A tryptophan on one of the target's helices is the most distinctive residue of this site, which also offers leucines, isoleucines and several glutamates. The target is a glutathione S-transferase N-terminal domain-containing protein from Thermoleophilia, and the binder is a 72-residue minibinder with two helices. The structures and binding effects described here, however believable, are computed rather than measured.

Target sequence: MSHPRLFHRWKCPWCAAARQAAGNVEAPVAFVEVPRNRVDRDELEAVSGQRRVPVLVDGDTVVVGSQRIVRHFYATYGDDSFTRSIAELDLEIAALETIERPILDG

Starting design, the first running best: DELDLGGDEEPSPRQGRRLARARRAFLRRFERTSTLNPRLRRDFRRFLRMMIFAAELYARGEIPEGDFDNFQ

The predicted pose of the binder on its target:
């Protein structure tokens, strides 16, 4: 029974968000710190197809991006109160992505 | 070296300013209307505040260098 692995960097704020969610639901996460330079992150690219952090590998599931990782932790390890709220959280995440996409594209 | 909601690249300072404004407006709406249970709402609020902070760093042309352990 392997623990989920969070590929991260300590000084990355998006990784901090993922680590906070793991702590909030008491997920038994192993932290895998990646090299500072993206070109040196061969293991991360092998498991996820890209070199940015955070990335969570949980069994056969690979989750890229802090928001999706946060959602994953609450959906997978949260108690009954989180289960009933996951659909609402998904809507909030989708709404935020919709607002931000044009900004990042333009 | 981070992921954000909409891209694979770090935001420019202009994009950082726009993200910060959009995320602050989103947080204000979220506080008024959210029906999430209180624990999840508190956690998502913390997440949004951290995203705003990061956008403000990009707006100033700064790379996030600080220790973010306070969000744990």
């Amino acid at each position: 029974m392997s623990h989920p692995r969070l590929f991260h960097r300590w000084k990355c704020p998006w990784c901090a968000a993922a680590r906070q969610a793991a702590g909030n639901v008491e997920a038994p996460v192993a932290f895998v710190e990646v090299p500072r330079n993206r070109v040196d992150r061969d293991e991360l690219e092998a498991v996820s197809g890209q070199r940015r952090v955070p990335v969570l590998v949980d069994g056969d599931t690979v989750v890229v991006g802090s928001q999706r990782i946060v959602r994953h932790f609450y959906a997978t390890y949260g108690d009954d109160s989180f289960t009933r709220s996951i659909a609402e959280l998904d809507l909030e995440i989708a709404a935020l992505e919709t607002i931000e996409r044009p900004i990042l594209d333009g | 070296d981070e992921l954000d909601l909409g891209g694979d690249e770090e935001p420019s300072p202009r994009q950082g300013r726009r993200l910060a404004r959009a995320r602050r407006a989103f947080l204000r709406r979220f506080e008024r209307t959210s029906t999430l249970n209180p624990r999840l709402r508190r956690d998502f609020r913390r997440f949004l505040r951290m995203m705003i902070f990061a956008a403000e760093l990009y707006a100033r042309g700064e790379i996030p260098e600080g220790d973010f352990d306070n969000f744990q």

## Trial 1

What does R29E/F68I do to the starting design? Predicted binding is about the same. On the binder's first helix, Glu29 gives up the salt bridge Arg29 made with target Glu92, while in a loop Ile68 takes over the phenylalanine's contacts with target Pro13 and Ala16. That bridge seems dispensable here. The starting design stays.

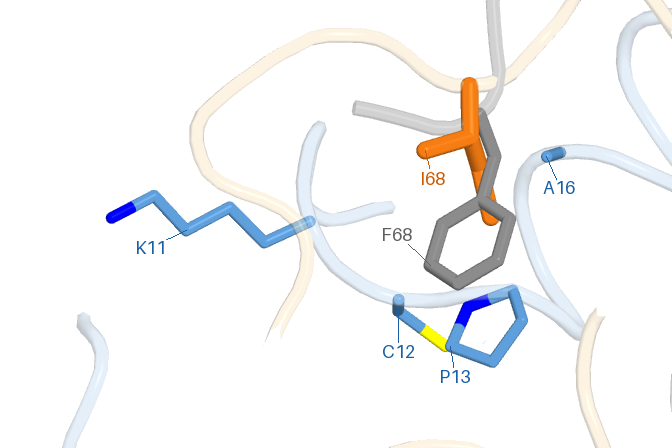
F68I near target Pro13 and Ala16, with the old side chain gray, the new one orange and target residues blue. Here and below, any dashes link polar atoms that lie close in one sampled model; the description keeps to bonds found in a majority of the models.

## Trial 2

How does L5F/E10D/F30Y/T35Y fare? It is a far poorer predicted binder and is dropped. Before the replacements, binder Phe30 lay against target Glu92 and binder Thr35 hydrogen-bonded to target Glu88, while binder Leu5 and Glu10 only grazed the surface. The variant cannot be placed reliably on the target, so contacts cannot identify the cause.

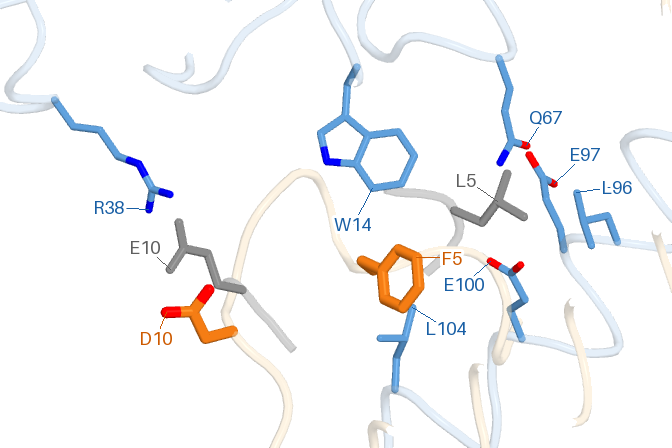
L5F/E10D laid onto the earlier pose, near target Arg38, Glu100 and Leu104.

## Trial 3

What follows from L5F/F26H/N37E/M51D? The variant is predicted to bind better and becomes the running best. On the binder's first helix, His26 hydrogen-bonds to target Glu92, which phenylalanine could only lean on, and still touches target Leu96. On the second, Asp51 trades methionine's packing for a hydrogen bond to target Trp14, despite the like charge of target Glu100 nearby.

In the binder's loops, Glu37 keeps a backbone bond to target Ser85 and meets Phe82, while Phe5 has no steady contact. The new hydrogen bonds may help, but the pose shifts and no replacement is isolated.

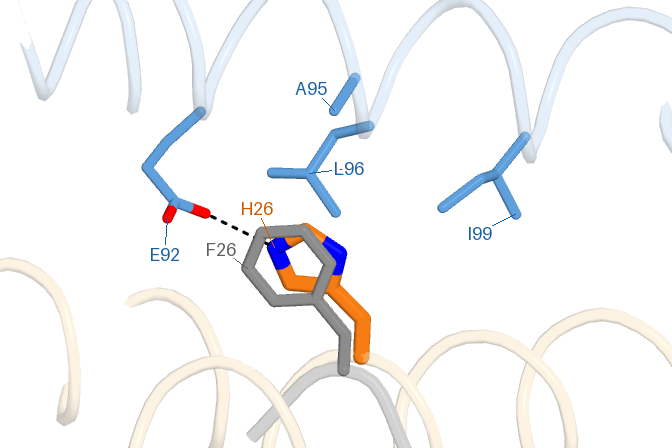
F26H among target Glu92, Ala95, Leu96 and Ile99.

## Trial 4

Does D4N/G6S, in the binder's opening loop, make a difference? Hardly any is predicted, and the running best stands. Neither position holds the target steadily before or after. Binder Glu2 gains contacts with target Arg41 and Val53, with no evident benefit.

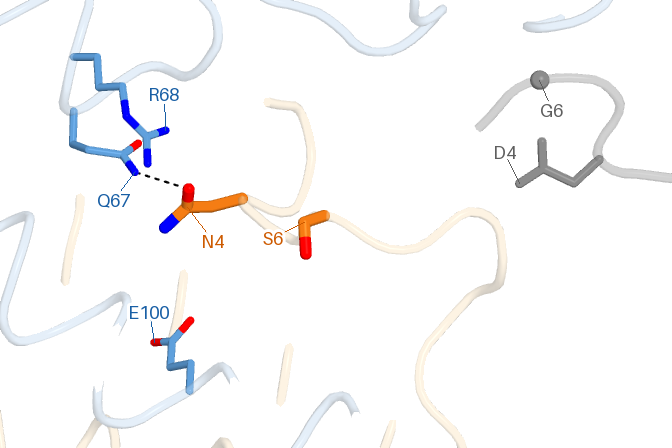
D4N/G6S near target Gln67, Arg68 and Glu100, with the old binder laid onto the new pose.

## Trial 5

What happens with D43N/F47W on the second helix? The design is inferior by the computed score and is set aside. Binder Asp43 hydrogen-bonded to target Gln20, Asn24 and Tyr74; Asn43 keeps Gln20 but otherwise bonds to the Ala17 backbone. Binder Trp47 retains target Trp14 and Gln67, adding Leu96 and a hydrogen bond to Ser66. The bulkier ring or the rearranged bonds could be responsible, and added contacts evidently guarantee nothing.

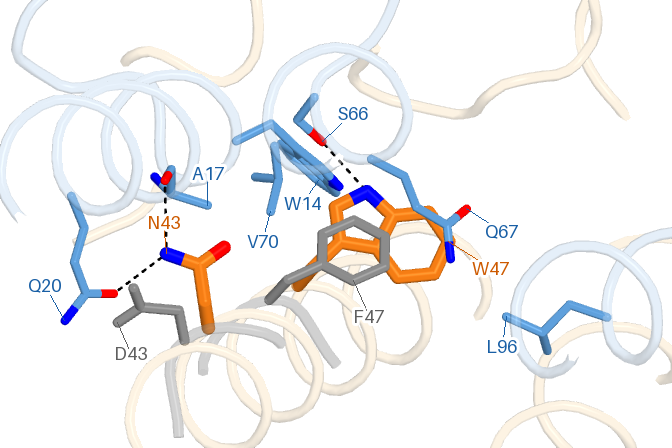
D43N/F47W with target Trp14, Ala17, Gln20, Ser66 and Gln67.

## Trial 6

How does G6S/E31D compare? It is an essentially equal predicted binder and is not kept. Binder positions 6, in the opening loop, and 31, on the first helix, lack steady target contacts in either design, which probably explains their tolerance.

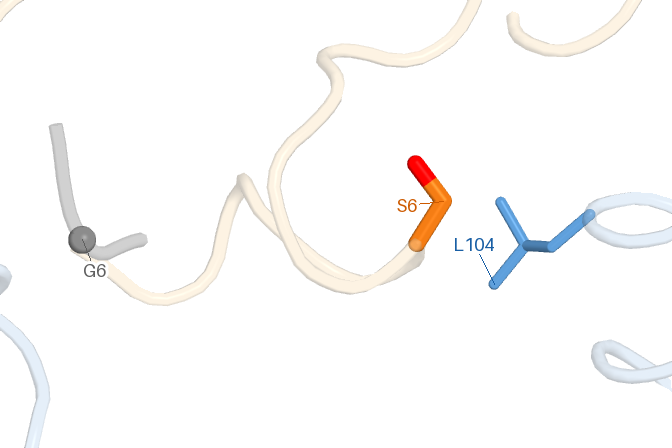
G6S near target Leu104, with the old binder laid onto the new pose.

## Trial 7

What is the effect of F30L/L36Q? Predicted binding is far worse, so neither replacement is kept. In the loop between the binder's helices, Leu36 nestled against target Ser85, Glu88 and Leu89, its backbone bonded to Glu88. Polar Gln36 merely brushes target Arg84, and binder Leu30 loses the ring's contact with target Glu92. The pose moves and binder Thr35 releases target Glu88, suggesting that the loop has lost an anchor.

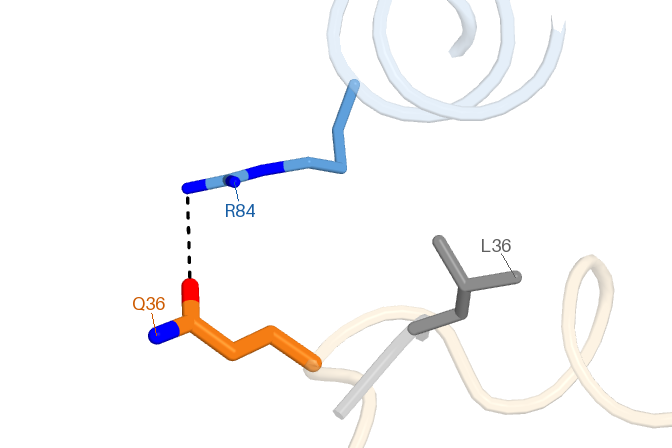
L36Q near target Arg84, with the old binder laid onto the new pose.

## Trial 8

Where does E2Q/E10N/L19R/Y58H leave the design? It is far inferior by the computed score and is discarded. Binder Leu19, on the first helix, sat against target Glu100, Ile103 and Leu104; Arg19 keeps only Ile103. Binder Asn10 forfeits a salt bridge to target Arg38, while binder positions 2 and 58 make little or no contact. As the pose shifts, binder Gln15 loses its bonds to the backbone of target Ile103 and Leu104. A charge may suit this greasy patch poorly, though the lost bridge could also matter.

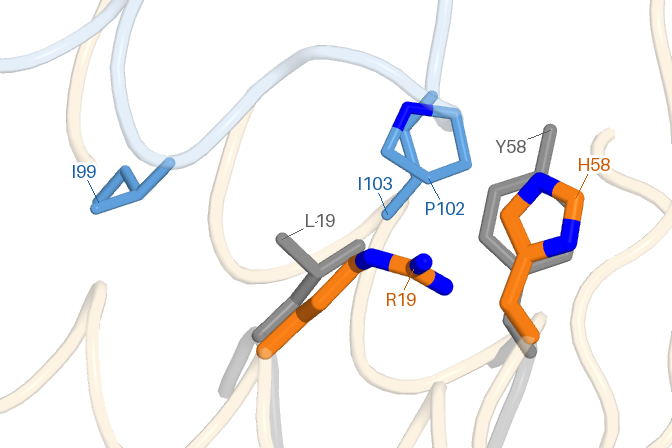
L19R/Y58H with target Ile99, Pro102 and Ile103, the old binder laid onto the new pose.

## Trial 9

How does R18G/L48M, one replacement on each helix, turn out? It yields a poorer predicted binder, and the running best is unchanged. Binder Arg18 rested on target Ile103, which glycine scarcely reaches, and binder Met48 lacks leucine's contact with target Leu96. Either loss of packing could matter, and glycine also tends to destabilize helices.

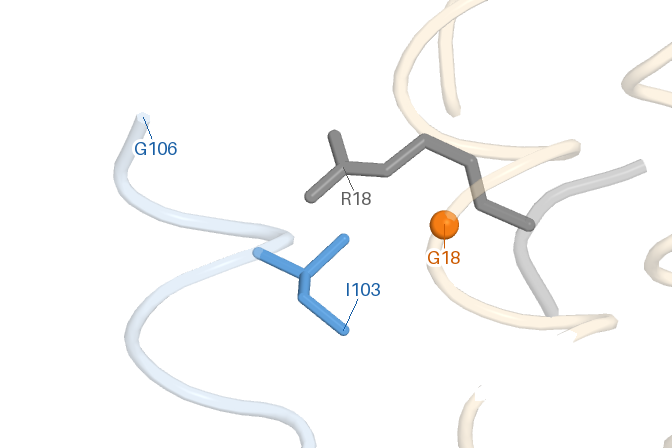
R18G near target Ile103 and Gly106.

## Trial 10

What about F30Y/E37D? It is predicted to bind about as well as the running best, which stays. Binder Tyr30 lies on target Glu92 as phenylalanine did, and binder Asp37 preserves the contact with target Phe82 and the backbone bond to Ser85. These conservative replacements seem interchangeable with the originals, so F30Y alone is unlikely to explain trial 2.

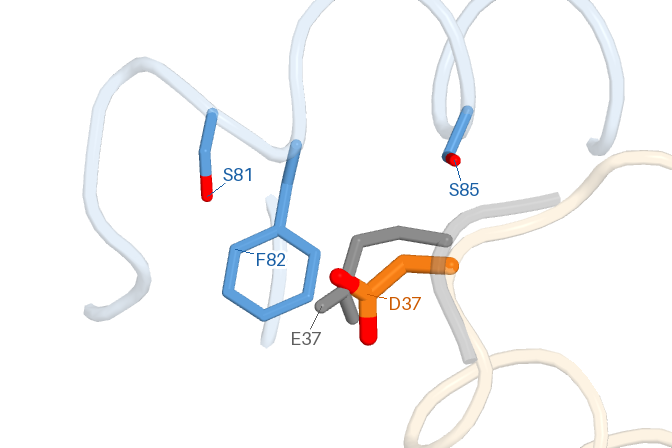
E37D beside target Ser81, Phe82 and Ser85.

## Trial 11

What does L3M/L19Q bring? The variant is predicted to bind worse and is not carried forward. Binder Met3, in the opening loop, only skims target Arg52. Binder Gln19 exchanges leucine's packing on target Glu100, Ile103 and Leu104 for a hydrogen bond to the Ile99 backbone. As in trial 8, the pose shifts and binder Gln15 loses its bonds, suggesting that position 19 needs a nonpolar side chain.

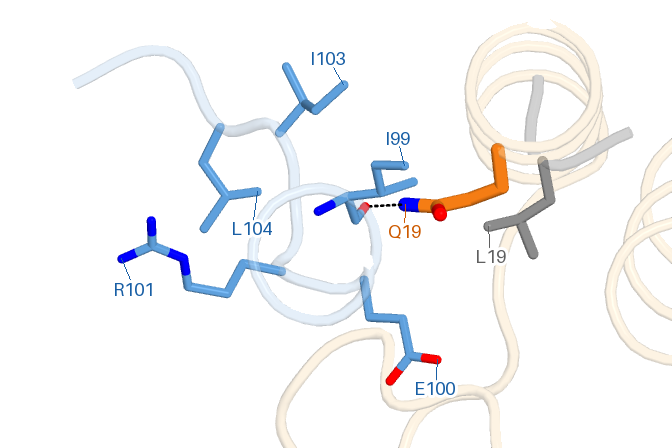
L19Q among target Ile99, Glu100, Ile103 and Leu104.

## Trial 12

How do the loop replacements E9I/L36N perform? They give a far poorer predicted binder and are dropped. Binder Glu9 had little contact to lose, but Asn36 gives up all of leucine's hold on target Ser85, Glu88 and Leu89. Its neighbours Thr35 and Glu37 also lose their hydrogen bonds to the target as the pose changes. Position 36 is the likelier cause.

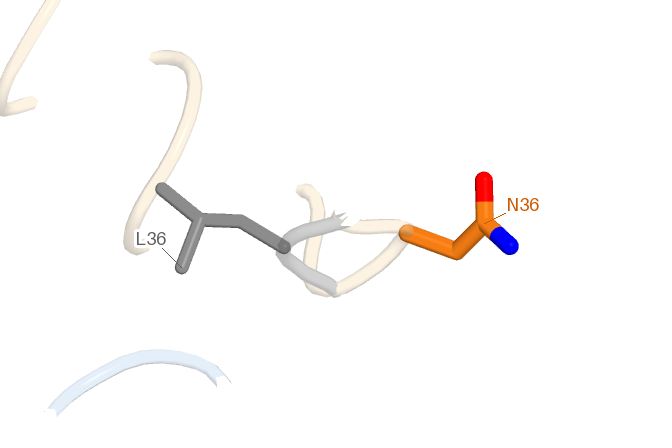
L36N, with the old binder laid onto the new pose and no target residue close enough to draw.

## Trial 13

What comes of L36E/R46K? By the computed score it is far inferior, and the running best holds. Binder Glu36 hydrogen-bonds to target Ser85, but leaves Leu89 and puts a negative charge beside Glu88. On the second helix, binder Lys46 loses arginine's bond to target Gln20, and the pose shifts. Glutamine, asparagine and glutamate at position 36 all accompany large losses, pointing to leucine's hydrophobic packing, although each came with another replacement.

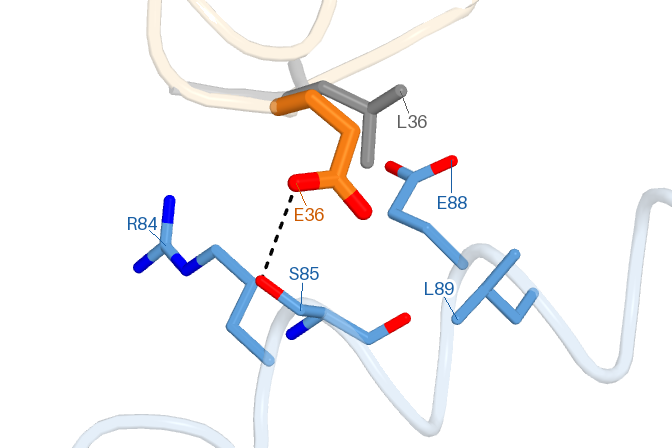
L36E by target Ser85, Glu88 and Leu89, with the old binder laid onto the new pose.

## Trial 14

How does T35K/D43L/D51R/A54I measure up? Predicted binding is roughly level, so it is not adopted. Binder Lys35 keeps only the backbone bond to target Glu88. On the binder's second helix, Leu43 swaps hydrogen bonds for packing on target Ala17, Gln20, Ala21 and Val70. Binder Arg51 gives up the bond to target Trp14 for a salt bridge with Glu100, while binder Ile54 stays on Trp14. Gains and losses may cancel in the shifted pose, or these positions may accept varied chemistry.

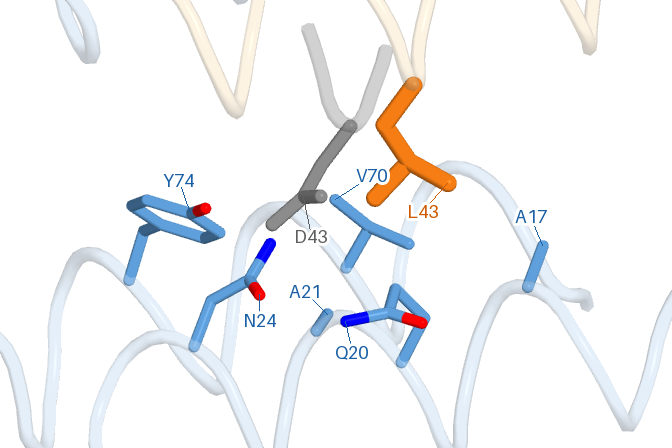
D43L among target Ala17, Gln20, Ala21, Asn24, Val70 and Tyr74.

## Trial 15

What is the result of F44L/E65F? The design is predicted to bind worse and is set aside. Binder Phe44, on the second helix, pressed against target Leu89, Glu92 and Ile93; in a shifted pose, the smaller leucine meets Ala17 and Gln67 instead. In the binder's tail, Phe65 loses glutamate's salt bridge to target Arg36. Both losses are plausible causes.

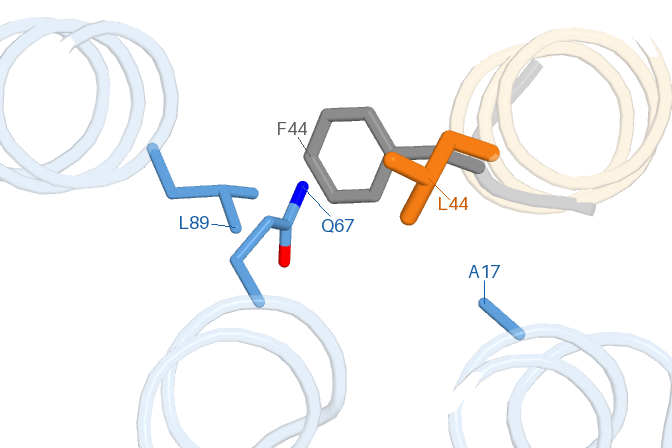
F44L near target Ala17, Gln67 and Leu89, with the old binder laid onto the new pose.

## Trial 16

What does D8Y/A54F do? It makes a better predicted binder and becomes the running best. On the binder's second helix, Phe54 offers target Trp14 an aromatic ring in place of alanine's methyl group, while Tyr8, in the opening loop, just grazes target Arg52. The pose adjusts, bringing binder Pro11 onto target Leu104 and binder Ala22 onto target Ile99. Broader packing on the tryptophan is a reasonable explanation, though neither replacement is tested alone.

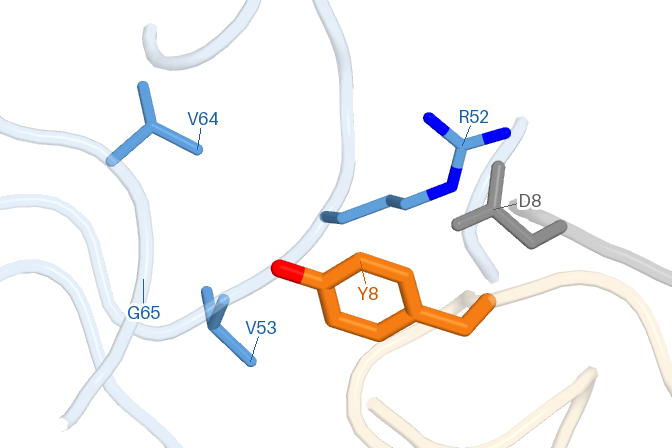
D8Y near target Arg52, Val53, Val64 and Gly65, with the old binder laid onto the new pose.

## The overall best

The best design carries L5F/D8Y/F26H/N37E/M51D/A54F, from trials 3 and 16. It is predicted to bind far better than the start, with a confidently modelled interface.

Final sequence: DELDFGGYEEPSPRQGRRLARARRAHLRRFERTSTLEPRLRRDFRRFLRMDIFFAELYARGEIPEGDFDNFQ

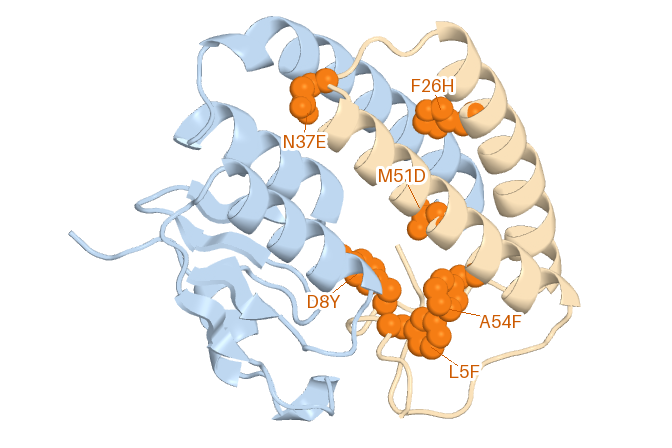
The final complex, target pale blue and binder pale orange, with side chains that differ from the start as orange spheres.

## What this target wants

The predictions favor hydrophobic anchors, most clearly binder Leu36 against target Ser85, Glu88 and Leu89, and binder Leu19 beside target Ile103. With less certainty, they favor phenylalanine at binder position 44 against target Leu89 and Leu96, and a cluster of binder Phe47, Met50 and Phe54 around target Trp14. Either phenylalanine or tyrosine suits binder position 30.

Polar partners complete the best model: binder Gln15 bonds to the backbone of target Ile103, binder Arg23 pairs with target Glu100, binder His26 with target Glu92, and binder Asp51 with target Trp14. The binder's loop at positions 35 to 37 holds target Ser85 and Glu88, largely through its backbone.

The predictions argue against polar or charged side chains at binder positions 19 and 36. More tentatively, they discourage shrinking binder Arg18, Phe30 or Phe44, or enlarging Phe47. The small changes tried at binder positions 4, 6 and 31, which lack steady target contact, are predicted to make little difference.